# Antibody Fv mutations against a DUF3783 protein

The target is the DUF3783 domain-containing protein from Caldisericum exile.

Target sequence: MAKKFLLLGNFTNEEIVKIMQKVKEVINIEDVIFATLTETVKEWKVKDWLKELEEEDAYFKKQKSNK

Starting Fv, numbered sequentially along each chain: VH: QVQLPESGPRLVKPSETLSLTCSVSGESVDDFTFAWTWIRQHPGKGLEWIGNIEYDGDTDYSPSLKTRLTISIDTSKNQFYLRLNSATAADTAVYYCARVVGVLLFAHLEMGYMDVWGQGTTVTVSS VL: DIVMTQSPLSLPVTPGEPASISCRSSQSVTYRGDYNLLDWYLQKPGQSPQLLIYLASDRASGVPDRFSGSGSGTYFTLKISRVEAEDVGVYYCMQSLTLPRTFGQGTKVEIK

Here is the predicted structure of the unmutated complex.
């Protein structure tokens, strides 16, 4: 199933937590990658950033299953 | 108001299992945005992280304790638990439970901070 | 494990004066150049630790603005612009970049 991306910029961490809790009321959050805009990625092409996010999400999920 | 009282036996005999409960109120443990953690503080010493658990039962353990350690969660009771097998005097400490708030770096709670702490419970391992 | 080293370990202060505590990590705790995974906690006498600063510089809810954090990479500073009597206790830095989470040894702040 294709991943959904929620890309958040200039929010405090407290705001992001509340936003994520509200998103769970609407959609299945297991299919969602939450990411924040950072100084590092703001010069990237969006396609490159989304590919990196998918790869990192897959890496961490594999790490949890190997526990 | 989120509160995290710790409970369990305060005196544990060597070789027995140290068992603690963290009872969460004011907040559901069945929430993907938080993790739940155990931290201890030896007499006169600093803080030592023990491990984390998430709402779905996923755990991370301190390598130094991993072989003796089980952390579990019961979302229906809104509680999470610490079991440390084969206790020794070196396990004498104040034990805290705490809530971990995630840093939104690809939704991974390993990278979170502890915003609410329990009051702590002292466990003494002695004959 | 990432080793966290605090300095000084003991900090006697006069109320109304500034205080500064440093925390050095054995390797960078900055994730992907942007997130400084370094937090500060205060343990007042007889109390549980409480969060002061997260992400190196973000103040936790209810923490007075006299507390500020800064730094990146391997070196971080907590500053108290004007120390008050209620600020006494042991201050800990903690990194959360890699497991296990590790704390500094603590800095005891007390009124001289």
């Amino acid at each position: 199933m294709a991943k959904k991306f929620l890309l958040l910029g200039n929010f405090t961490n407290e705001e992001i937590v509340k936003i994520m809790q509200k998103v769970k009321e609407v959609i299945n959050i297991e299919d969602v990658i939450f990411a924040t805009l950072t100084e590092t990625v703001k010069e990237w092409k969006v396609k490159d950033w989304l590919k990196e996010l998918e790869e990192e999400d897959a890496y961490f999920k594999k790490q949890k299953s190997n526990k | 108001q989120v509160q995290l009282p710790e409970s369990g036996p305060r005196l544990v005999k060597p070789s027995e299992t140290l068992s603690l409960t963290c009872s969460v109120s004011g907040e559901s443990v069945d929430d993907f945005t938080f993790a739940w953690t155990w931290i201890r503080q030896h007499p006169g010493k600093g803080l030592e992280w023990i491990g984390n658990i998430e709402y779905d039962g996923d755990t991370d353990y301190s390598p130094s304790l991993k072989t003796r350690l089980t952390i579990s969660i019961d979302t229906s009771k809104n509680q999470f638990y610490l079991r440390l097998n084969s206790a020794t005097a070196a396990d004498t400490a104040v034990y805290y439970c705490a809530r971990v708030v995630g840093v939104l770096l690809f939704a991974h709670l390993e990278m979170g901070y502890m915003d609410v702490w329990g009051q702590g419970t002292t466990v003494t391992v002695s004959s | 494990d990432i080793v966290m080293t605090q300095s000084p370990l003991s900090l006697p202060v006069t109320p109304g004066e500034p205080a500064s505590i440093s925390c050095r990590s054995s390797q960078s705790v900055t994730y992907r150049g942007d997130y400084n995974l370094l937090d500060w906690y205060l343990q007042k006498p007889g109390q549980s630790p409480q969060l002061l600063i997260y992400l190196a510089s973000d103040r936790a809810s209810g923490v007075p603005d006299r507390f500020s954090g800064s730094g990146s990479g391997t070196y971080f500073t907590l500053k108290i612009s004007r120390v008050e009597a209620e600020d006494v206790g042991v201050y800990y830095c903690m990194q959360s970049l890699t497991l296990p989470r590790t704390f500094g040894q603590g800095t005891k702040v007390e009124i001289k």

All structures and binding effects described here are computed, and none has been measured.

Candidate 1. Heavy D31L/D60P replaces a CDR-H1 aspartate that hydrogen-bonds to target Q21 and a CDR-H2 aspartate that forms a salt bridge with target K67. The pair is predicted to impair binding severely, so the starting design remains the incumbent. No reliable pose emerges. Neither new side chain can make the old polar contact, and either could be responsible.

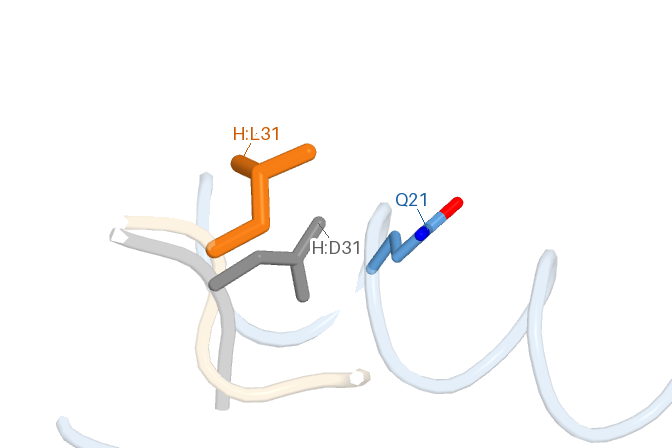
Heavy D31L beside target Q21, with the old side chain gray, the new one orange and the target blue. Dashes in these pictures mark polar contacts in a single prediction; the discussion ignores those that don't recur across predictions.

Candidate 2. Heavy D31G/D58E removes the side chain bonded to target Q21 and lengthens a CDR-H2 acid that pairs with target K64 and K67. Predicted binding is greatly impaired, and the complex cannot be modelled with confidence. Glycine may loosen its loop, or glutamate may misplace the charge.

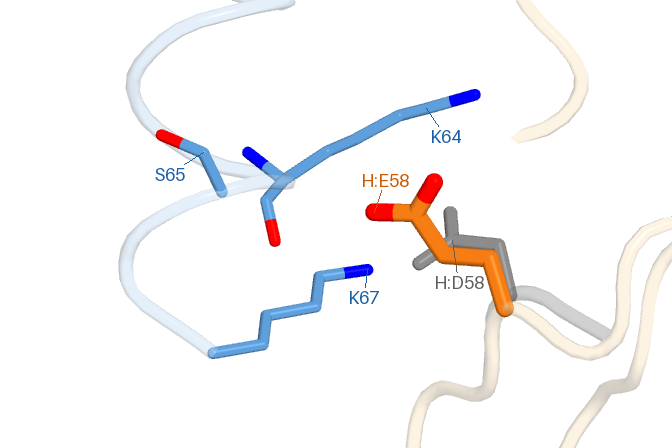
Heavy D58E with target K64, S65 and K67.

Candidate 3. Heavy D31V changes only the hydrogen-bond partner of target Q21. This is predicted to impair binding. The pose is uncertain, but valine's side chain cannot accept a hydrogen bond, which suggests that the aspartate's polar contact matters.

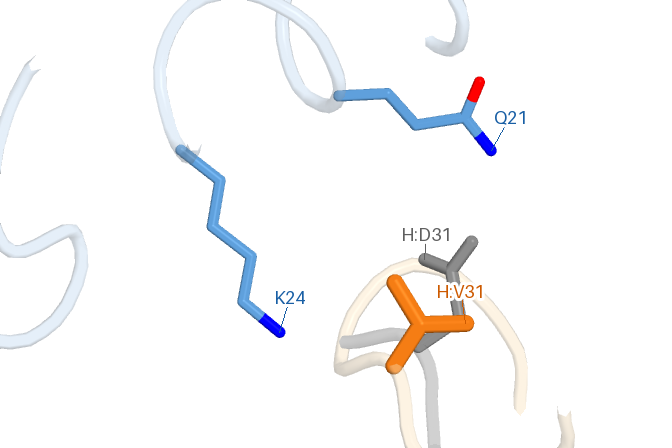
Heavy D31V near target Q21 and K24.

Candidate 4. Heavy D58F puts an aromatic ring in place of the acid that rests against target K64 and bridges to both K64 and K67. Binding is predicted to be about unchanged, and the incumbent stays. Phenylalanine loses both salt bridges but still lies against target K64, so packing on the lysine's hydrocarbon stem may compensate.

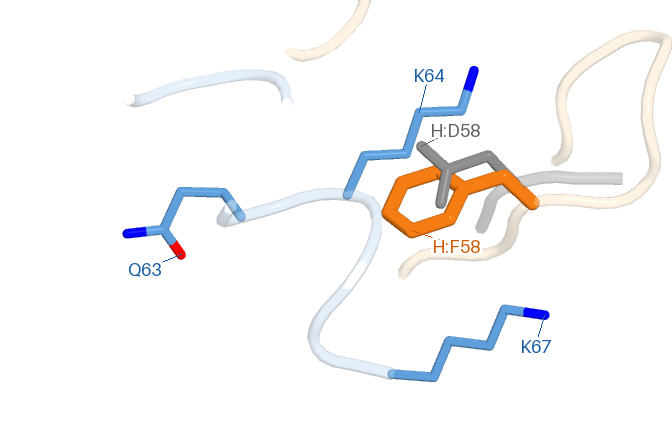
Heavy D58F with target Q63, K64 and K67.

Candidate 5. Heavy F106V/Y113R alters two CDR-H3 aromatics, the first touching target E56 and the second hydrogen-bonding to target N13. Together they are predicted to impair binding sharply. With no trustworthy pose, the cause could be the lost bulk, the added positive charge or both.

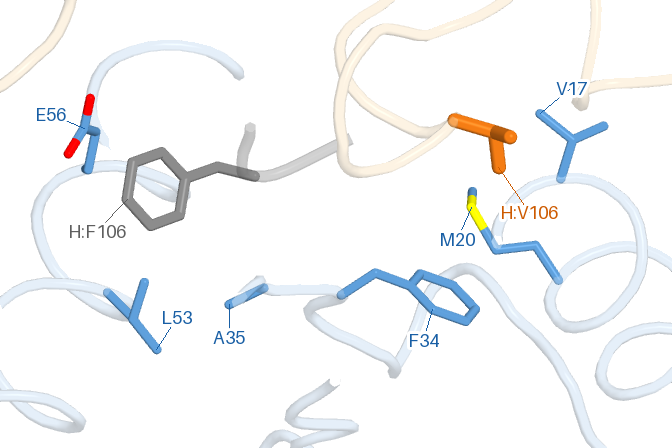
Heavy F106V amid target residues including F34, L53 and E56.

Candidate 6. Heavy T33V comes with light L97F. The CDR-H1 threonine sits against target V17, M20 and Q21 and hydrogen-bonds to Q21, while the CDR-L3 leucine has no lasting target contact. The pair is predicted to improve binding, and both mutations enter the incumbent. Valine keeps all three packing partners without the hydrogen bond, and light F97 makes no consistent contact. A methyl group may suit this largely nonpolar helix face better than a hydroxyl, though neither mutation is tested alone.

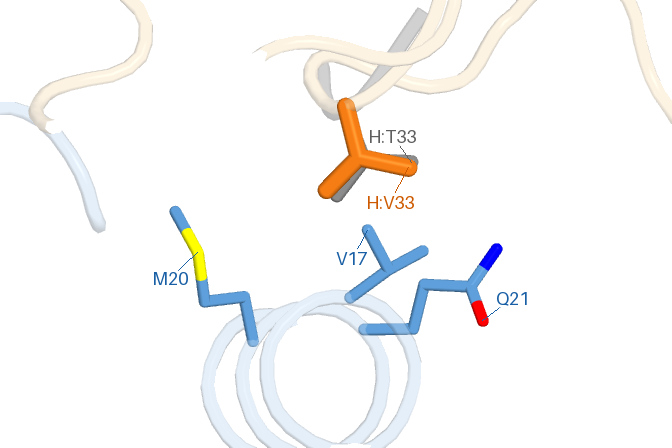
Heavy T33V with target V17, M20 and Q21.

Candidate 7. Heavy F34I and light Y31R replace a CDR-H1 ring resting on target V17 and a CDR-L1 tyrosine hydrogen-bonded to target E56. The prediction is greatly impaired binding, without a dependable pose. Arginine might seem a natural partner for glutamate, but its geometry or the loss of either ring may outweigh that attraction.

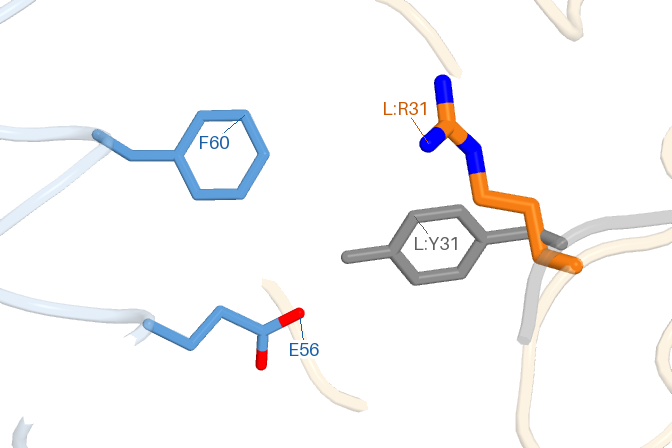
Light Y31R near target E56 and F60.

Candidate 8. Heavy Y113Q swaps the tyrosine hydrogen-bonded to target N13 for a smaller, neutral amide. It is predicted to improve binding greatly and is carried forward. Glutamine only grazes target N13, but the heavy L104 backbone now bonds to that residue, and heavy F106 reaches target W44 and W49. Heavy F34 leaves target V17, heavy E54 loses its bridge to target K64, and light R32 stops packing against target E52. The gain is probably indirect, with the smaller residue letting CDR-H3 settle differently.

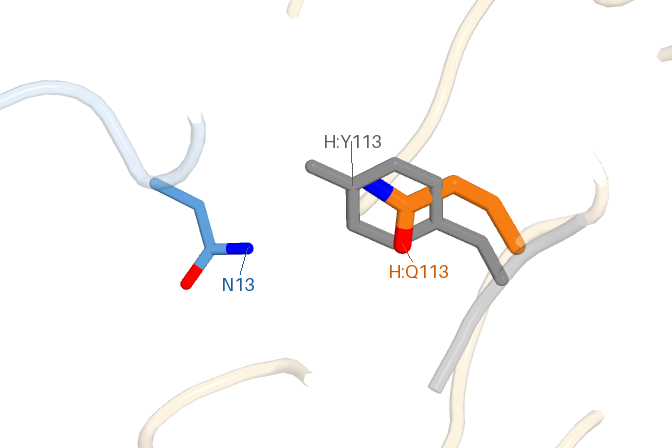
Heavy Y113Q beside target N13.

Candidate 9. Heavy F106W enlarges the ring now nestled among target W44, W49, E52, L53 and E56. Computed binding is severely impaired. The Fv shifts, and tryptophan instead meets target N13, I16, M20 and T36, with a backbone hydrogen bond to target F34. The indole may be too large for phenylalanine's site.

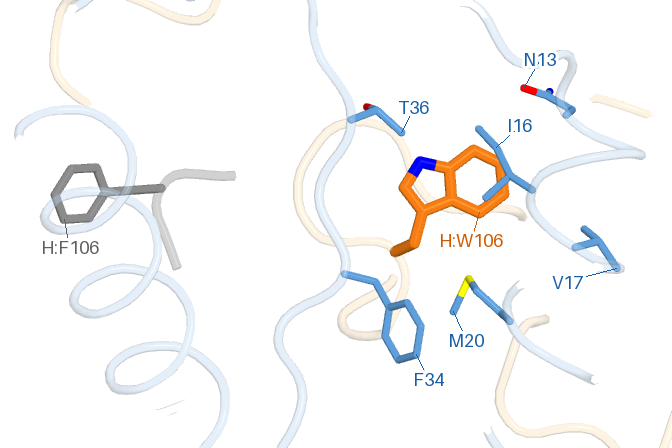
Heavy F106W with target residues including N13, I16, M20, F34 and T36.

Candidate 10. Heavy L105N makes a CDR-H3 position polar where leucine has no persistent target contact. The mutation is predicted to impair binding strongly. In an altered pose, asparagine touches target I33, while heavy V33 leaves target V17 and Q21 and heavy G102 loses its backbone bond to target N13. Leucine may therefore help to shape the loop.

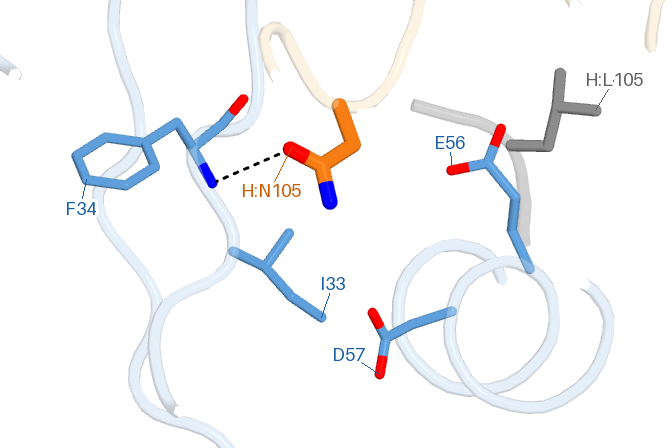
Heavy L105N with target I33, F34, E56 and D57.

Candidate 11. Heavy L104V/Q113H shortens a leucine that contacts target I16, F34, A35 and T36 and bonds through its backbone to N13. It also replaces the glutamine grazing target N13. Binding is predicted to be impaired. The pose moves, valine only brushes target E56, histidine brushes target N13, and heavy F106 leaves both target tryptophans. Valine may lack the necessary reach, although histidine could contribute.

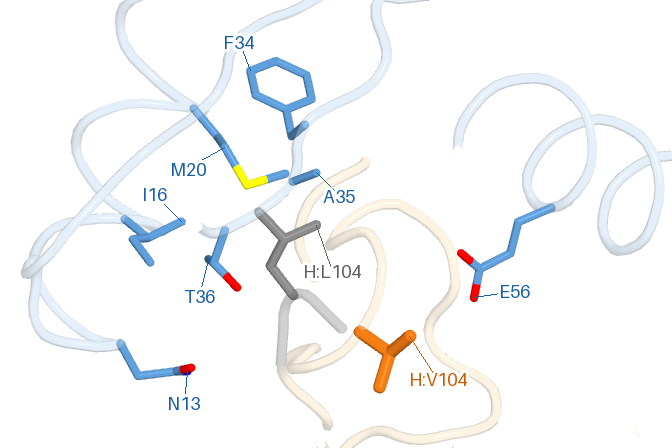
Heavy L104V amid target residues including I16, F34, T36 and E56.

Candidate 12. Heavy L109G strips a CDR-H3 side chain from target M20, and light Y31I replaces the tyrosine that touches and hydrogen-bonds to target E56. A large impairment of binding is predicted. The Fv is repositioned, with glycine making no stable contact and isoleucine lying against target E56 and F60. Lost packing and the lost hydrogen bond are both plausible causes.

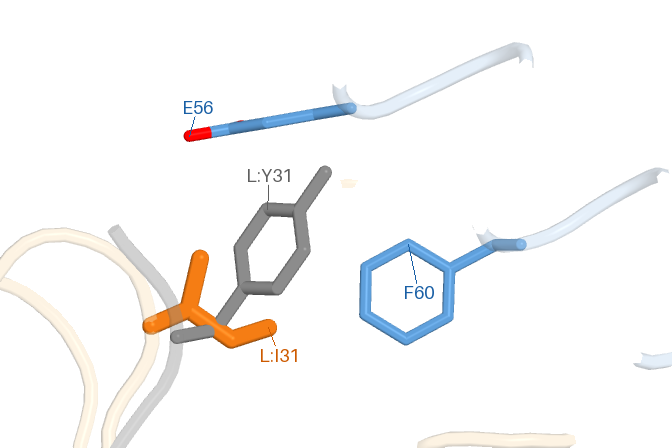
Light Y31I with target E56 and F60.

Candidate 13. Heavy D60R reverses the charge of the aspartate paired with target K67. This is predicted to impair binding severely and yields no reliable pose. Repulsion between arginine and the lysine is a likely reason.

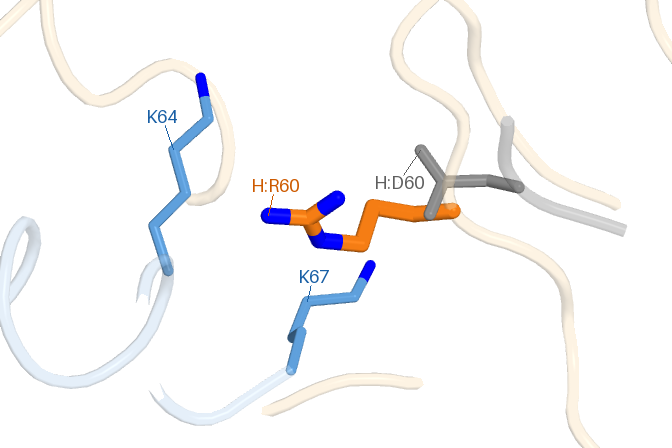
Heavy D60R near target K64 and K67.

Candidate 14. Heavy L104F enlarges the leucine lying on target I16, F34, A35 and T36. Predicted binding is heavily impaired. The ring makes only glancing contact with target N13, F34 and A35, and heavy F106 loses target W44, W49 and E52. The extra bulk seems to unseat the neighbouring part of the loop.

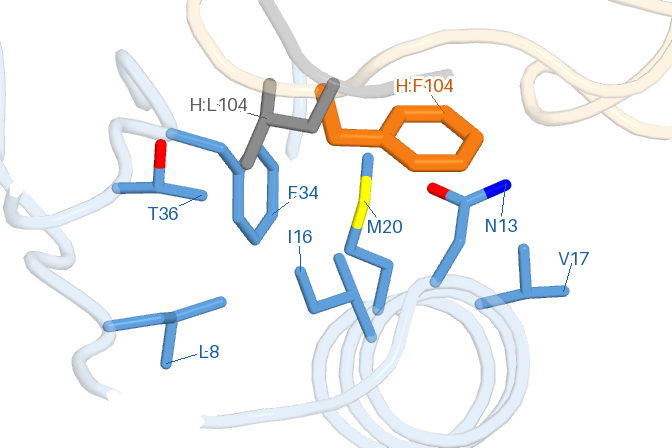
Heavy L104F with target residues including N13, I16, F34 and T36.

Candidate 15. Heavy A107G trims a CDR-H3 alanine that touches target L53 and E56 and bonds through its backbone to E56. The mutation is predicted to improve binding and joins the incumbent. Glycine gives up the packing but keeps the bond, and heavy H108 now bonds to target E56 through its backbone instead of its side chain. Glycine's flexibility may let the main chain fit around this glutamate.

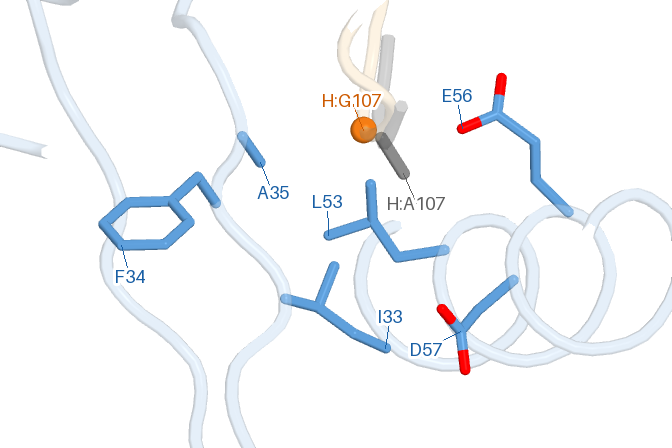
Heavy A107G with target residues including L53, E56 and D57.

Candidate 16. Heavy L104F returns, now alongside heavy G107, with the leucine still contacting target I16, F34, A35 and T36. It is predicted to impair binding, though less severely than before. Phenylalanine retains those partners and the backbone bond to target N13, and adds target M20, while light Y35 loses target T38. These contacts do not clearly explain the result.

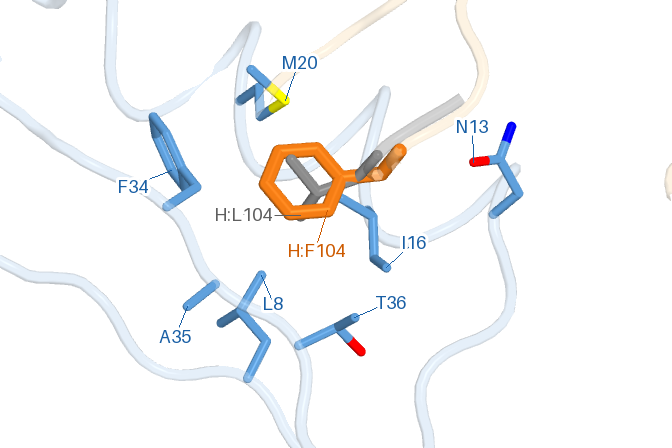
Heavy L104F amid target residues including I16, M20, F34, A35 and T36.

The best design overall is candidate 15, carrying heavy T33V/A107G/Y113Q and light L97F. It has a confidently modelled interface and is predicted to bind far better than the start.

Final sequence: VH: QVQLPESGPRLVKPSETLSLTCSVSGESVDDFVFAWTWIRQHPGKGLEWIGNIEYDGDTDYSPSLKTRLTISIDTSKNQFYLRLNSATAADTAVYYCARVVGVLLFGHLEMGQMDVWGQGTTVTVSS VL: DIVMTQSPLSLPVTPGEPASISCRSSQSVTYRGDYNLLDWYLQKPGQSPQLLIYLASDRASGVPDRFSGSGSGTYFTLKISRVEAEDVGVYYCMQSFTLPRTFGQGTKVEIK

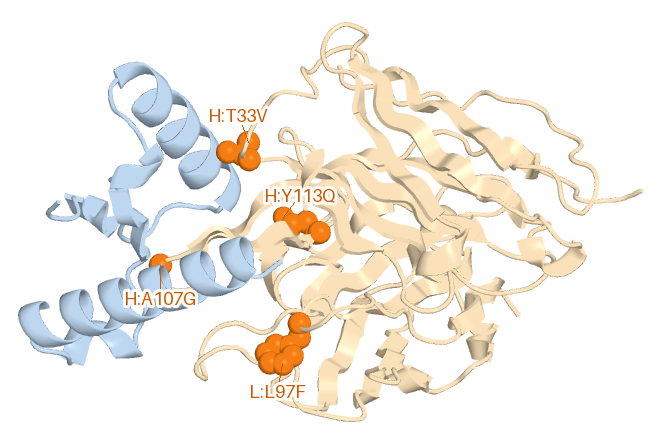
The final complex, with the target pale blue, the binder pale orange and side chains that differ from the start as orange spheres.

The predictions favor an interface built around CDR-H3, with leucine at heavy 104 against target I16 and the F34–T36 strand, and phenylalanine at heavy 106 against target W44, W49 and L53. Supporting them are leucine at heavy 105, glycine at heavy 107 for backbone bonding to target E56, and glutamine at heavy 113. On the helix bearing target V17 and Q21, they favor aspartate at heavy 31 and accommodate valine at heavy 33, tested only with light L97F. CDR-H2 acids face target K64 and K67, although heavy 58 tolerates phenylalanine, and light Y31, R32 and D34 supply polar contacts to target E56, E52, T38 and T40. The predictions argue against enlarging heavy 104 or 106, making heavy 105 polar, making heavy 31 nonpolar, or placing a positive charge at heavy 60.